# A nanobody at the surface of a Rieske domain

The target is a Rieske domain-containing protein from *Sphingopyxis macrogoltabida*.

Target sequence: MTERAMSGEESASATWHSVVDCSAVDSGEAYGAEINGQQIVIFHTEEGFFCTGNLCTHGEAMLSDGLLDGCIVECPLHFAQFDVRTGEALSSPAFIPVSSYPTRIVDEKVEILMPS

Starting nanobody, numbered sequentially like the target: QVQLQESGGGLVQAGGSLRLSCAASGRIFAIVLSGWYRQAPGKERELVATINNVGTTNYADSVRGRFTIARDNAKNTVYLQMNSLNPEDTAVYYCNAYISEPGRLYANEYWGQGTQVTVSS

All structures and binding effects described here were computed, and none was measured in a laboratory.

## CDR3 and the target's strands

The first variant combined F29L/Y98I. In the starting design, the binder's Phe29 in CDR1 lay against target Arg85, while Tyr98 in CDR3 met target Trp16, Pro102 and Leu113. Predicted affinity was much lower, and the binder could not be placed reliably. Both changes kept a hydrophobic side chain but removed an aromatic ring, so shape may have mattered as well as greasiness. The starting design remained the parent, the best so far and the basis for the next variant.

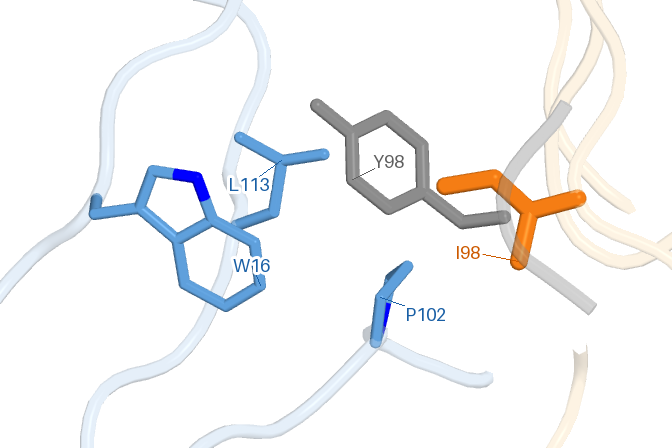
Y98I beside target Trp16, Pro102 and Leu113, with the old side chain gray, the new one orange and the target's residues blue. Throughout, dashed lines are the polar contacts of just the one model drawn; the discussion ignores those that don't recur across predictions.

F29S/Y98I repeated the change facing target Trp16 and put a small, polar serine opposite target Arg85. The predicted effect was strongly negative, again with no dependable binding geometry. The shared isoleucine was a plausible culprit, but both variants had also lost Phe29.

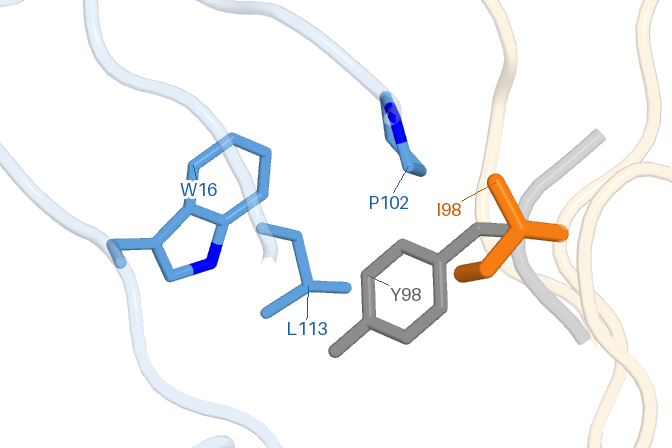
Y98I with target Trp16, Pro102 and Leu113.

Further along CDR3 came L105Y/Y106R. The binder's Leu105 had touched target Gly48 and formed a main-chain hydrogen bond with Phe49, and its Tyr106 had covered the target strand at Thr103, Arg104 and Ile105. This pair was expected to hurt binding. The new tyrosine met target Glu47 and lacked the bond to Phe49, while the arginine reached only target Arg104. Trading a broad ring contact for neighboring positive charges probably contributed.

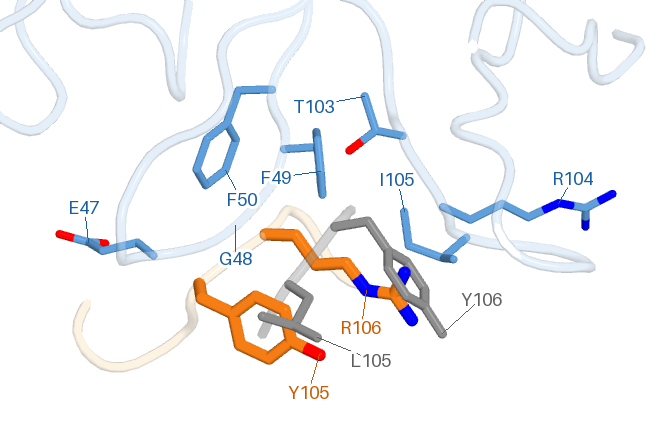
L105Y/Y106R among target residues Glu47 to Phe50 and Thr103 to Ile105.

## The loops leading to target Pro102

L33M/N53S altered CDR1 and CDR2. The binder's Leu33 had rested against target Pro102, Leu113 and Pro115. Its Asn53 had hydrogen-bonded to the backbone of target Thr86, Val98 and Ser100, tying neighboring loops together. Predicted affinity fell sharply, and no trustworthy complex emerged. Serine is probably too short to reproduce the amide's network, although the more flexible methionine may have added to the loss.

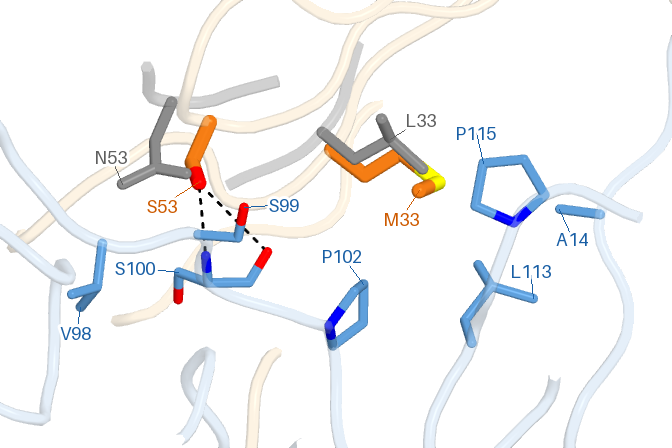
L33M/N53S near target Val98, Ser99, Ser100, Pro102, Leu113 and Pro115.

In N53D/L105R, an acid replaced the amide bonded to those loops, and arginine replaced the leucine beside target Gly48. The predicted effect was very negative, leaving the binder's position uncertain. Aspartate has nearly the shape of asparagine, but its side chain normally cannot donate hydrogen bonds and would be repelled by backbone carbonyls. That offered one explanation, with the arginine's share unknown.

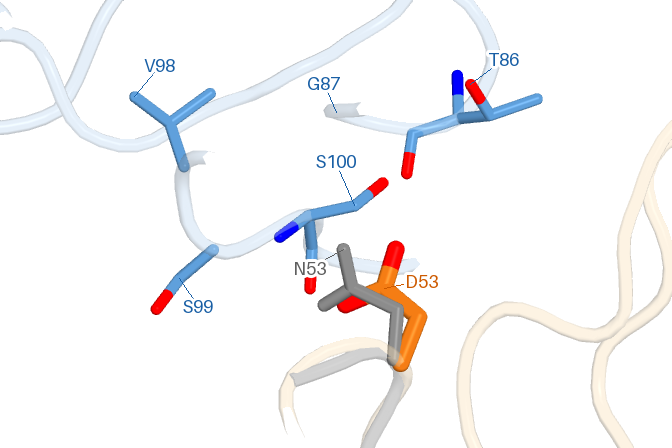
N53D laid onto the parent's pose, with target Thr86, Gly87, Val98, Ser99 and Ser100.

L33S/L105Y changed the binder's leucines facing target Pro102 and Gly48, respectively. Together they were expected to hurt badly, and the model settled on no clear arrangement. Tyr105 had been compatible with a defined complex when paired with Arg106, which cast suspicion on Ser33. A small polar group would cover little of the target's hydrophobic surface.

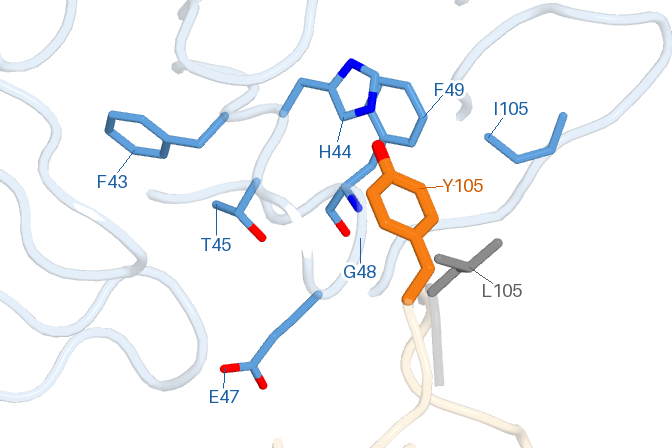
L105Y laid onto the parent's pose, near target Glu47, Gly48, Phe49 and Ile105.

A30P/V54P introduced prolines where the binder's Ala30 had touched target Thr86 and its Val54 had met Pro97 and Ser99. Predicted affinity was far lower, with no reliable placement. Proline restricts the backbone and removes its amide hydrogen, so either change could have distorted a contact loop, especially the one next to the binder's Asn53.

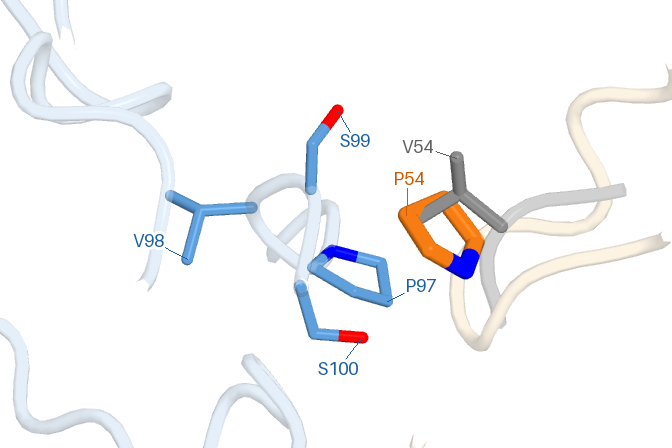
V54P with the target loop from Pro97 to Ser100.

The next variant was V32D/Y106L. The binder's Val32 had nestled against target Ser100, Tyr101 and Pro102, and Tyr106 had lain along Thr103 to Ile105. The predicted effect was negative, and the binding geometry was unresolved. Burying a carboxylate in place of valine would carry a cost for shedding water, while leucine would offer the strand less surface than tyrosine.

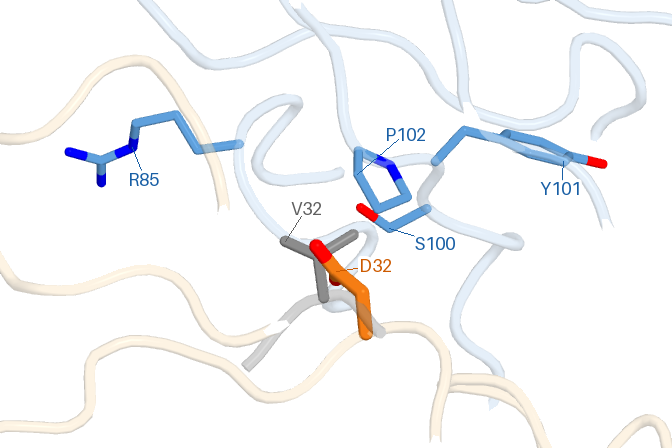
V32D beside target Arg85, Ser100, Tyr101 and Pro102.

T56I/A107D changed Thr56 in CDR2, which had no lasting target contact, and Ala107 in CDR3, which touched target Pro102. Predicted affinity was much higher, and this variant became the parent. Asp107 kept the Pro102 contact and bonded to the backbone of target Thr103 through both its main chain and its side chain. Ile56 only grazed target Ser99, and the binder's Asn53 gained a hydrogen bond to the side chain of target Ser100. A short carboxylate is well suited to accepting a bond from an exposed backbone amide, making Asp107 the likelier contributor, though neither change was tested alone.

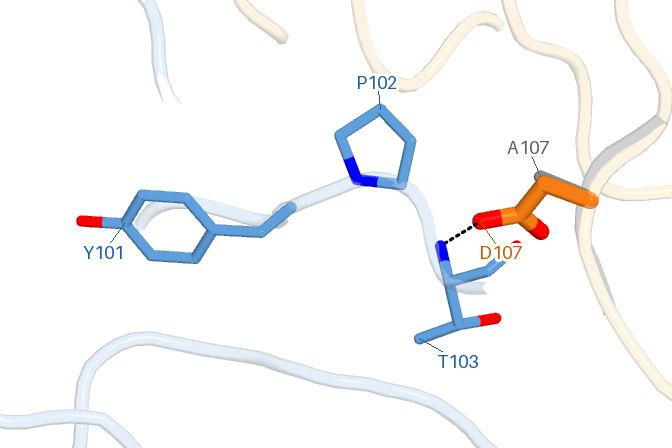
A107D with target Tyr101, Pro102 and Thr103.

On this parent, N53R/D107Y replaced the binder residues bonded to the target's loops and to Thr103. The predicted effect was strongly negative, and no credible complex formed in the model. Both new side chains were much larger, and probably could not make the close-range hydrogen bonds of asparagine and aspartate.

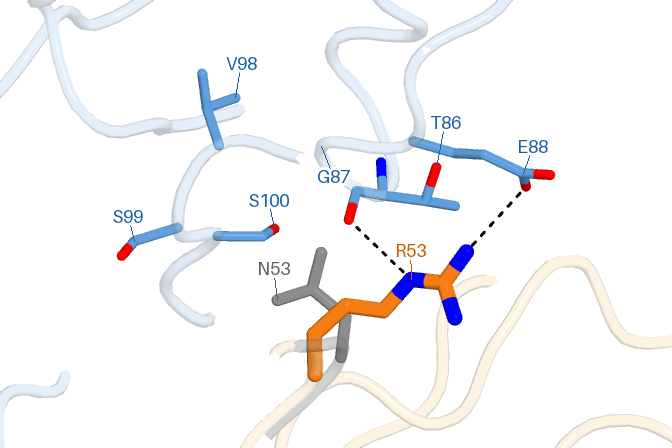
N53R between target residues Thr86 to Glu88 and Val98 to Ser100.

## Around target Arg85

F29N/A30G trimmed the CDR1 residues touching target Arg85 and Thr86. The changes were expected to hurt. Asn29 still reached Arg85, but Gly30 only brushed Thr86, and the binder's Asn53 lost its bond to the target Ser100 side chain. A smaller contact surface and a more flexible loop were both plausible causes.

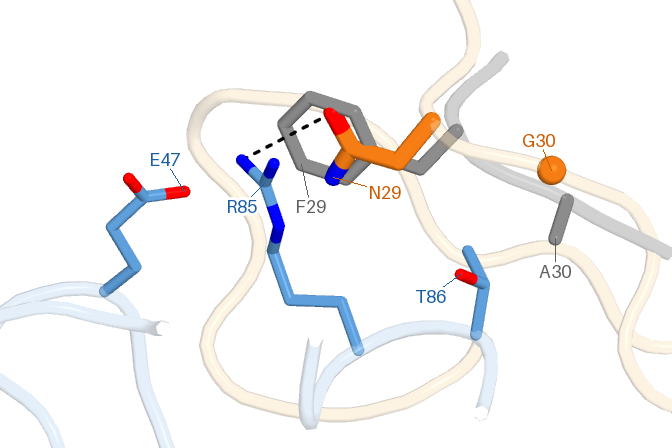
F29N/A30G facing target Glu47, Arg85 and Thr86.

V32R/D107Y enlarged the binder residues on either side of target Pro102: the valine against Ser100 to Pro102 and the aspartate bonded to Thr103. Predicted affinity dropped steeply, and the binder's orientation could not be established. Crowding was a likely reason, along with loss of the carboxylate. As with aspartate earlier, arginine also brought a charge into the valine's snug site.

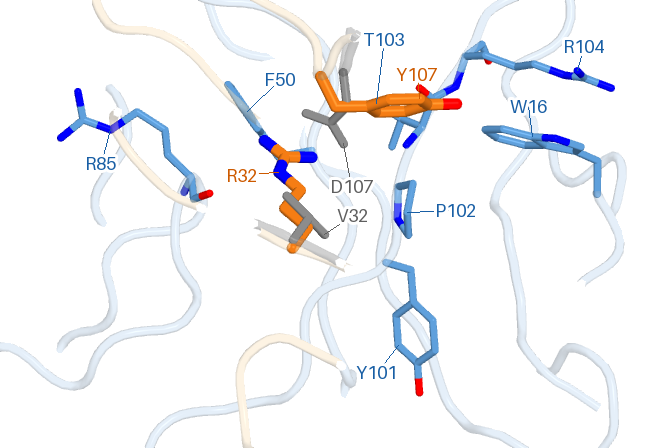
V32R/D107Y laid onto the parent's pose, near target Trp16, Phe50, Arg85 and Tyr101 to Arg104.

F29D/N52T placed an acid opposite target Arg85 and changed the binder's Asn52, which had only skimmed target Ser99 and Ser100. The predicted effect was heavily negative, with no well-defined complex. Any attraction to the arginine evidently did not offset the costs, which may have included losing the phenyl ring and disturbing CDR2 with a branched threonine.

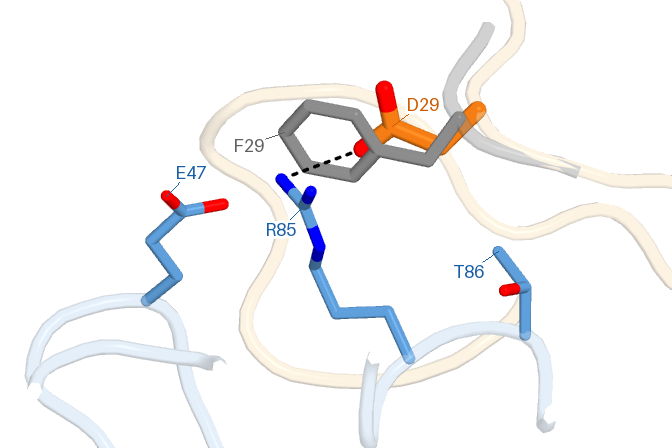
F29D with target Glu47, Arg85 and Thr86.

F29K/R104I brought the opposite charge to the position facing target Arg85. It also replaced the binder's own Arg104, which had lightly touched target Glu47 and Gly48. This combination was expected to hurt greatly. Lys29 formed a salt bridge with target Glu47 but sat close to the positive Arg85, and Ile104 made only glancing contact with Glu47. The binder's Tyr106 also lost contact with target Arg104 and Ile105. The salt bridge was probably outweighed by repulsion and a looser CDR3.

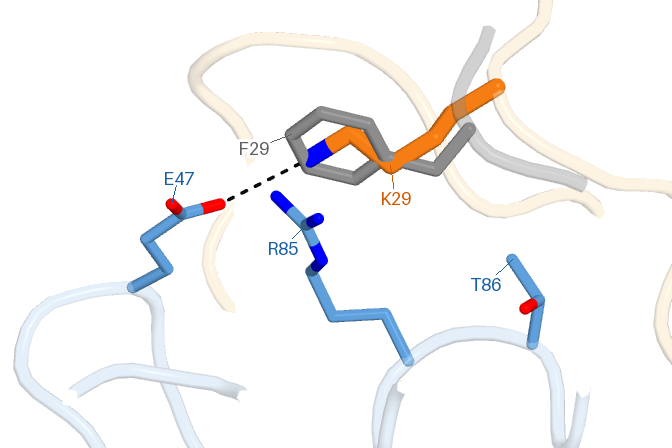
F29K among target Glu47, Arg85 and Thr86.

In N52S/S100K, both original residues had been marginal contacts: the binder's Asn52 near target Ser99 and Ser100, and its Ser100 near target Phe50 and Arg85. Predicted affinity was considerably lower. Ser52 made no consistent contact, while Lys100 pressed against Phe50 and Arg85, and the binder shifted. The hydrogen bonds to target Phe49 and the target Ser100 side chain disappeared, as did the contact with target Ile105. The long lysine may have gained local contact by displacing the rest of the interface.

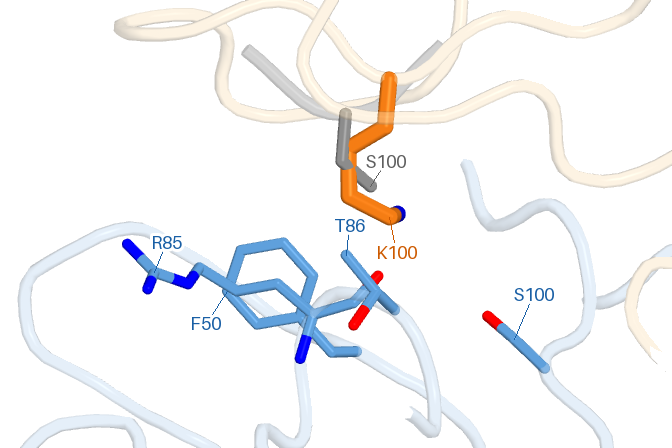
S100K with target Phe50, Arg85, Thr86 and Ser100.

## The strands and the Trp16 patch

A30I/L105M changed the binder's alanine against target Thr86 and its leucine bonded through the main chain to Phe49. Predicted affinity was essentially unchanged, and the parent was kept. Ile30 still met Thr86, while Met105 touched target Glu47 and Gly48 without the Phe49 bond. Elsewhere, the binder's Phe29 reached Thr86 and Asn52 bonded to target Ser99, but Asn53 lost its bond to the target Ser100 side chain. Gains and losses seemed to balance, suggesting that neither lost bond was indispensable.

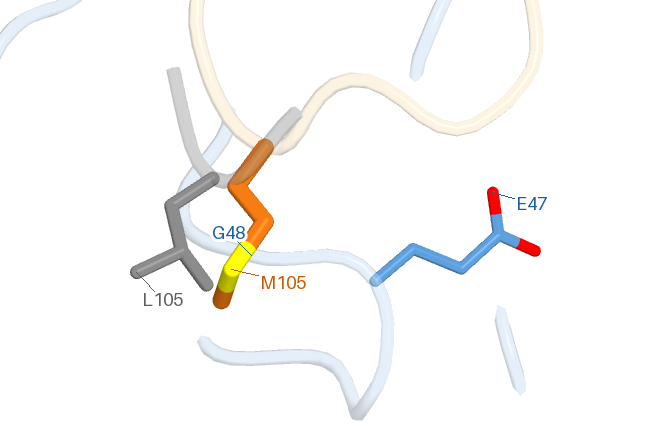
L105M beside target Glu47 and Gly48.

L33I/Y106K altered the binder's leucine against target Pro102 and Leu113 and its tyrosine along Thr103 to Ile105. A large negative effect was predicted. Ile33 retained only Pro102, and Lys106 scarcely reached target Thr103 and Arg104. The bonds to target Phe49 and the target Ser100 side chain were also lost. Like arginine before it, lysine probably covered the strand poorly and was unwelcome beside its positive charge.

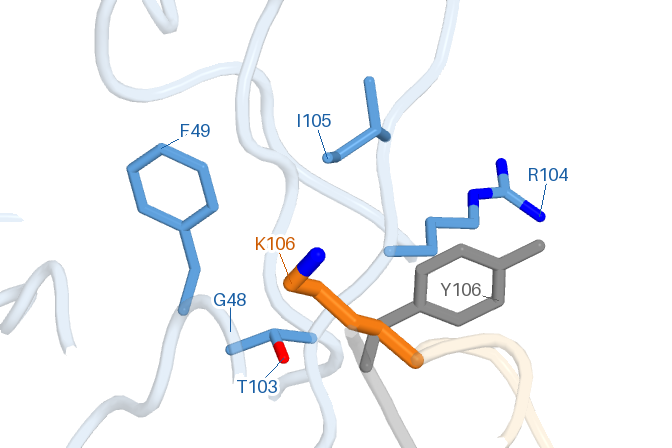
Y106K with target Gly48, Phe49, Thr103, Arg104 and Ile105.

Y98W/N108T changed the binder's tyrosine against target Trp16, Pro102 and Leu113, along with Asn108, which had no persistent target contact. The predicted effect was positive, and the variant became the new parent. Trp98 met the same target residues, while Thr108 stayed clear of the target. The larger indole ring may have covered this hydrophobic patch more fully, though an indirect effect of threonine on CDR3 could not be excluded.

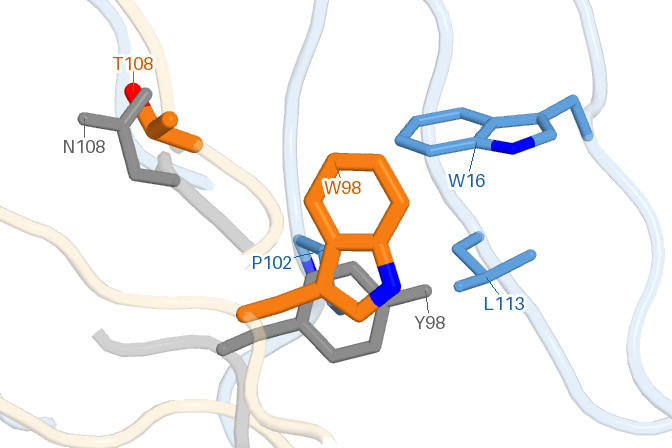
Y98W/N108T, shown with target Trp16, Pro102 and Leu113.

F29S/W98Y restored the tyrosine facing that patch and replaced the binder's Phe29, which in this parent touched target Glu47, Phe50 and Arg85. Predicted affinity was lower. Tyr98 kept the same neighbors, but Ser29 managed only a faint contact with target Thr86, and the binder's Asp107 lost contact with Pro102. The result was consistent with a preference for large rings at both positions, without separating their contributions.

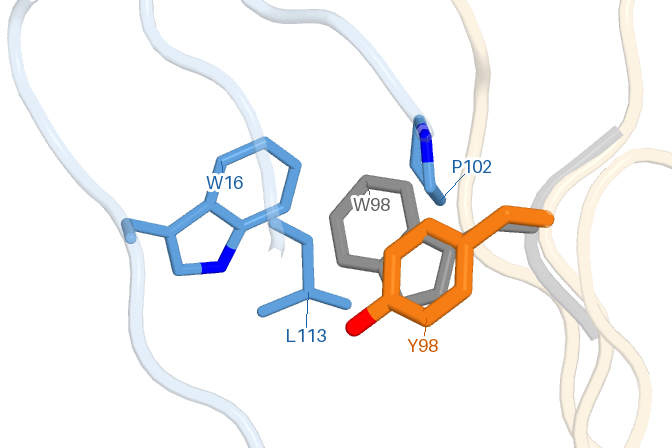
W98Y against target Trp16, Pro102 and Leu113.

## The complete interface

The best design overall carried T56I/Y98W/A107D/N108T. Its predicted affinity was far higher than that of the starting nanobody, and its interface was modelled with confidence. In this complex, the binder's Asp107 also hydrogen-bonded to the side chain of target Thr103.

Final sequence: QVQLQESGGGLVQAGGSLRLSCAASGRIFAIVLSGWYRQAPGKERELVATINNVGITNYADSVRGRFTIARDNAKNTVYLQMNSLNPEDTAVYYCNAWISEPGRLYDTEYWGQGTQVTVSS

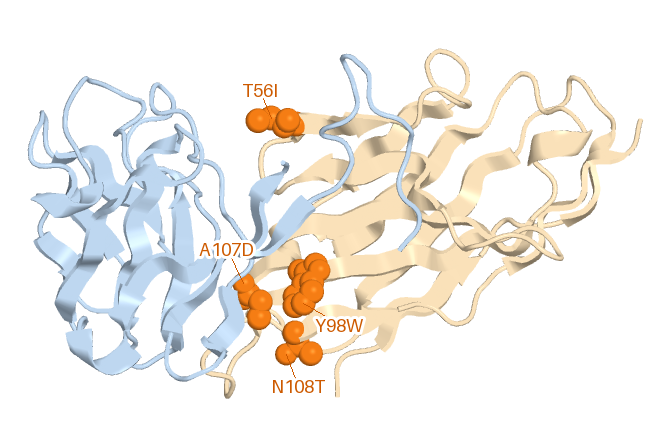
The whole final complex, with the target pale blue, the binder pale orange and side chains that differ from the start as orange spheres.

The predictions favor a binder that surrounds target Pro102 with hydrophobic side chains: a compact valine at 32, leucine at 33 and a large aromatic, preferably tryptophan, at 98 to reach target Trp16 and Leu113. They also favor aromatic rings at binder position 29, against target Arg85 and Phe50, and at 106, along target Thr103 to Ile105.

The preferred polar contacts come from short side chains that meet the target's backbone: the binder's Asn53 between the loops, and its Asp107 at target Thr103. Binder positions 30 and 105 appear to allow some hydrophobic variation, while 56 and 108 make little or no direct contact.

The predictions argue against charges at binder positions 29 and 32, positive side chains at 100 and 106, replacing Asn53, a bulky ring at 107 and prolines at 30 and 54. Because changes were made in pairs, these preferences are inferences, best supported where different variants pointed the same way.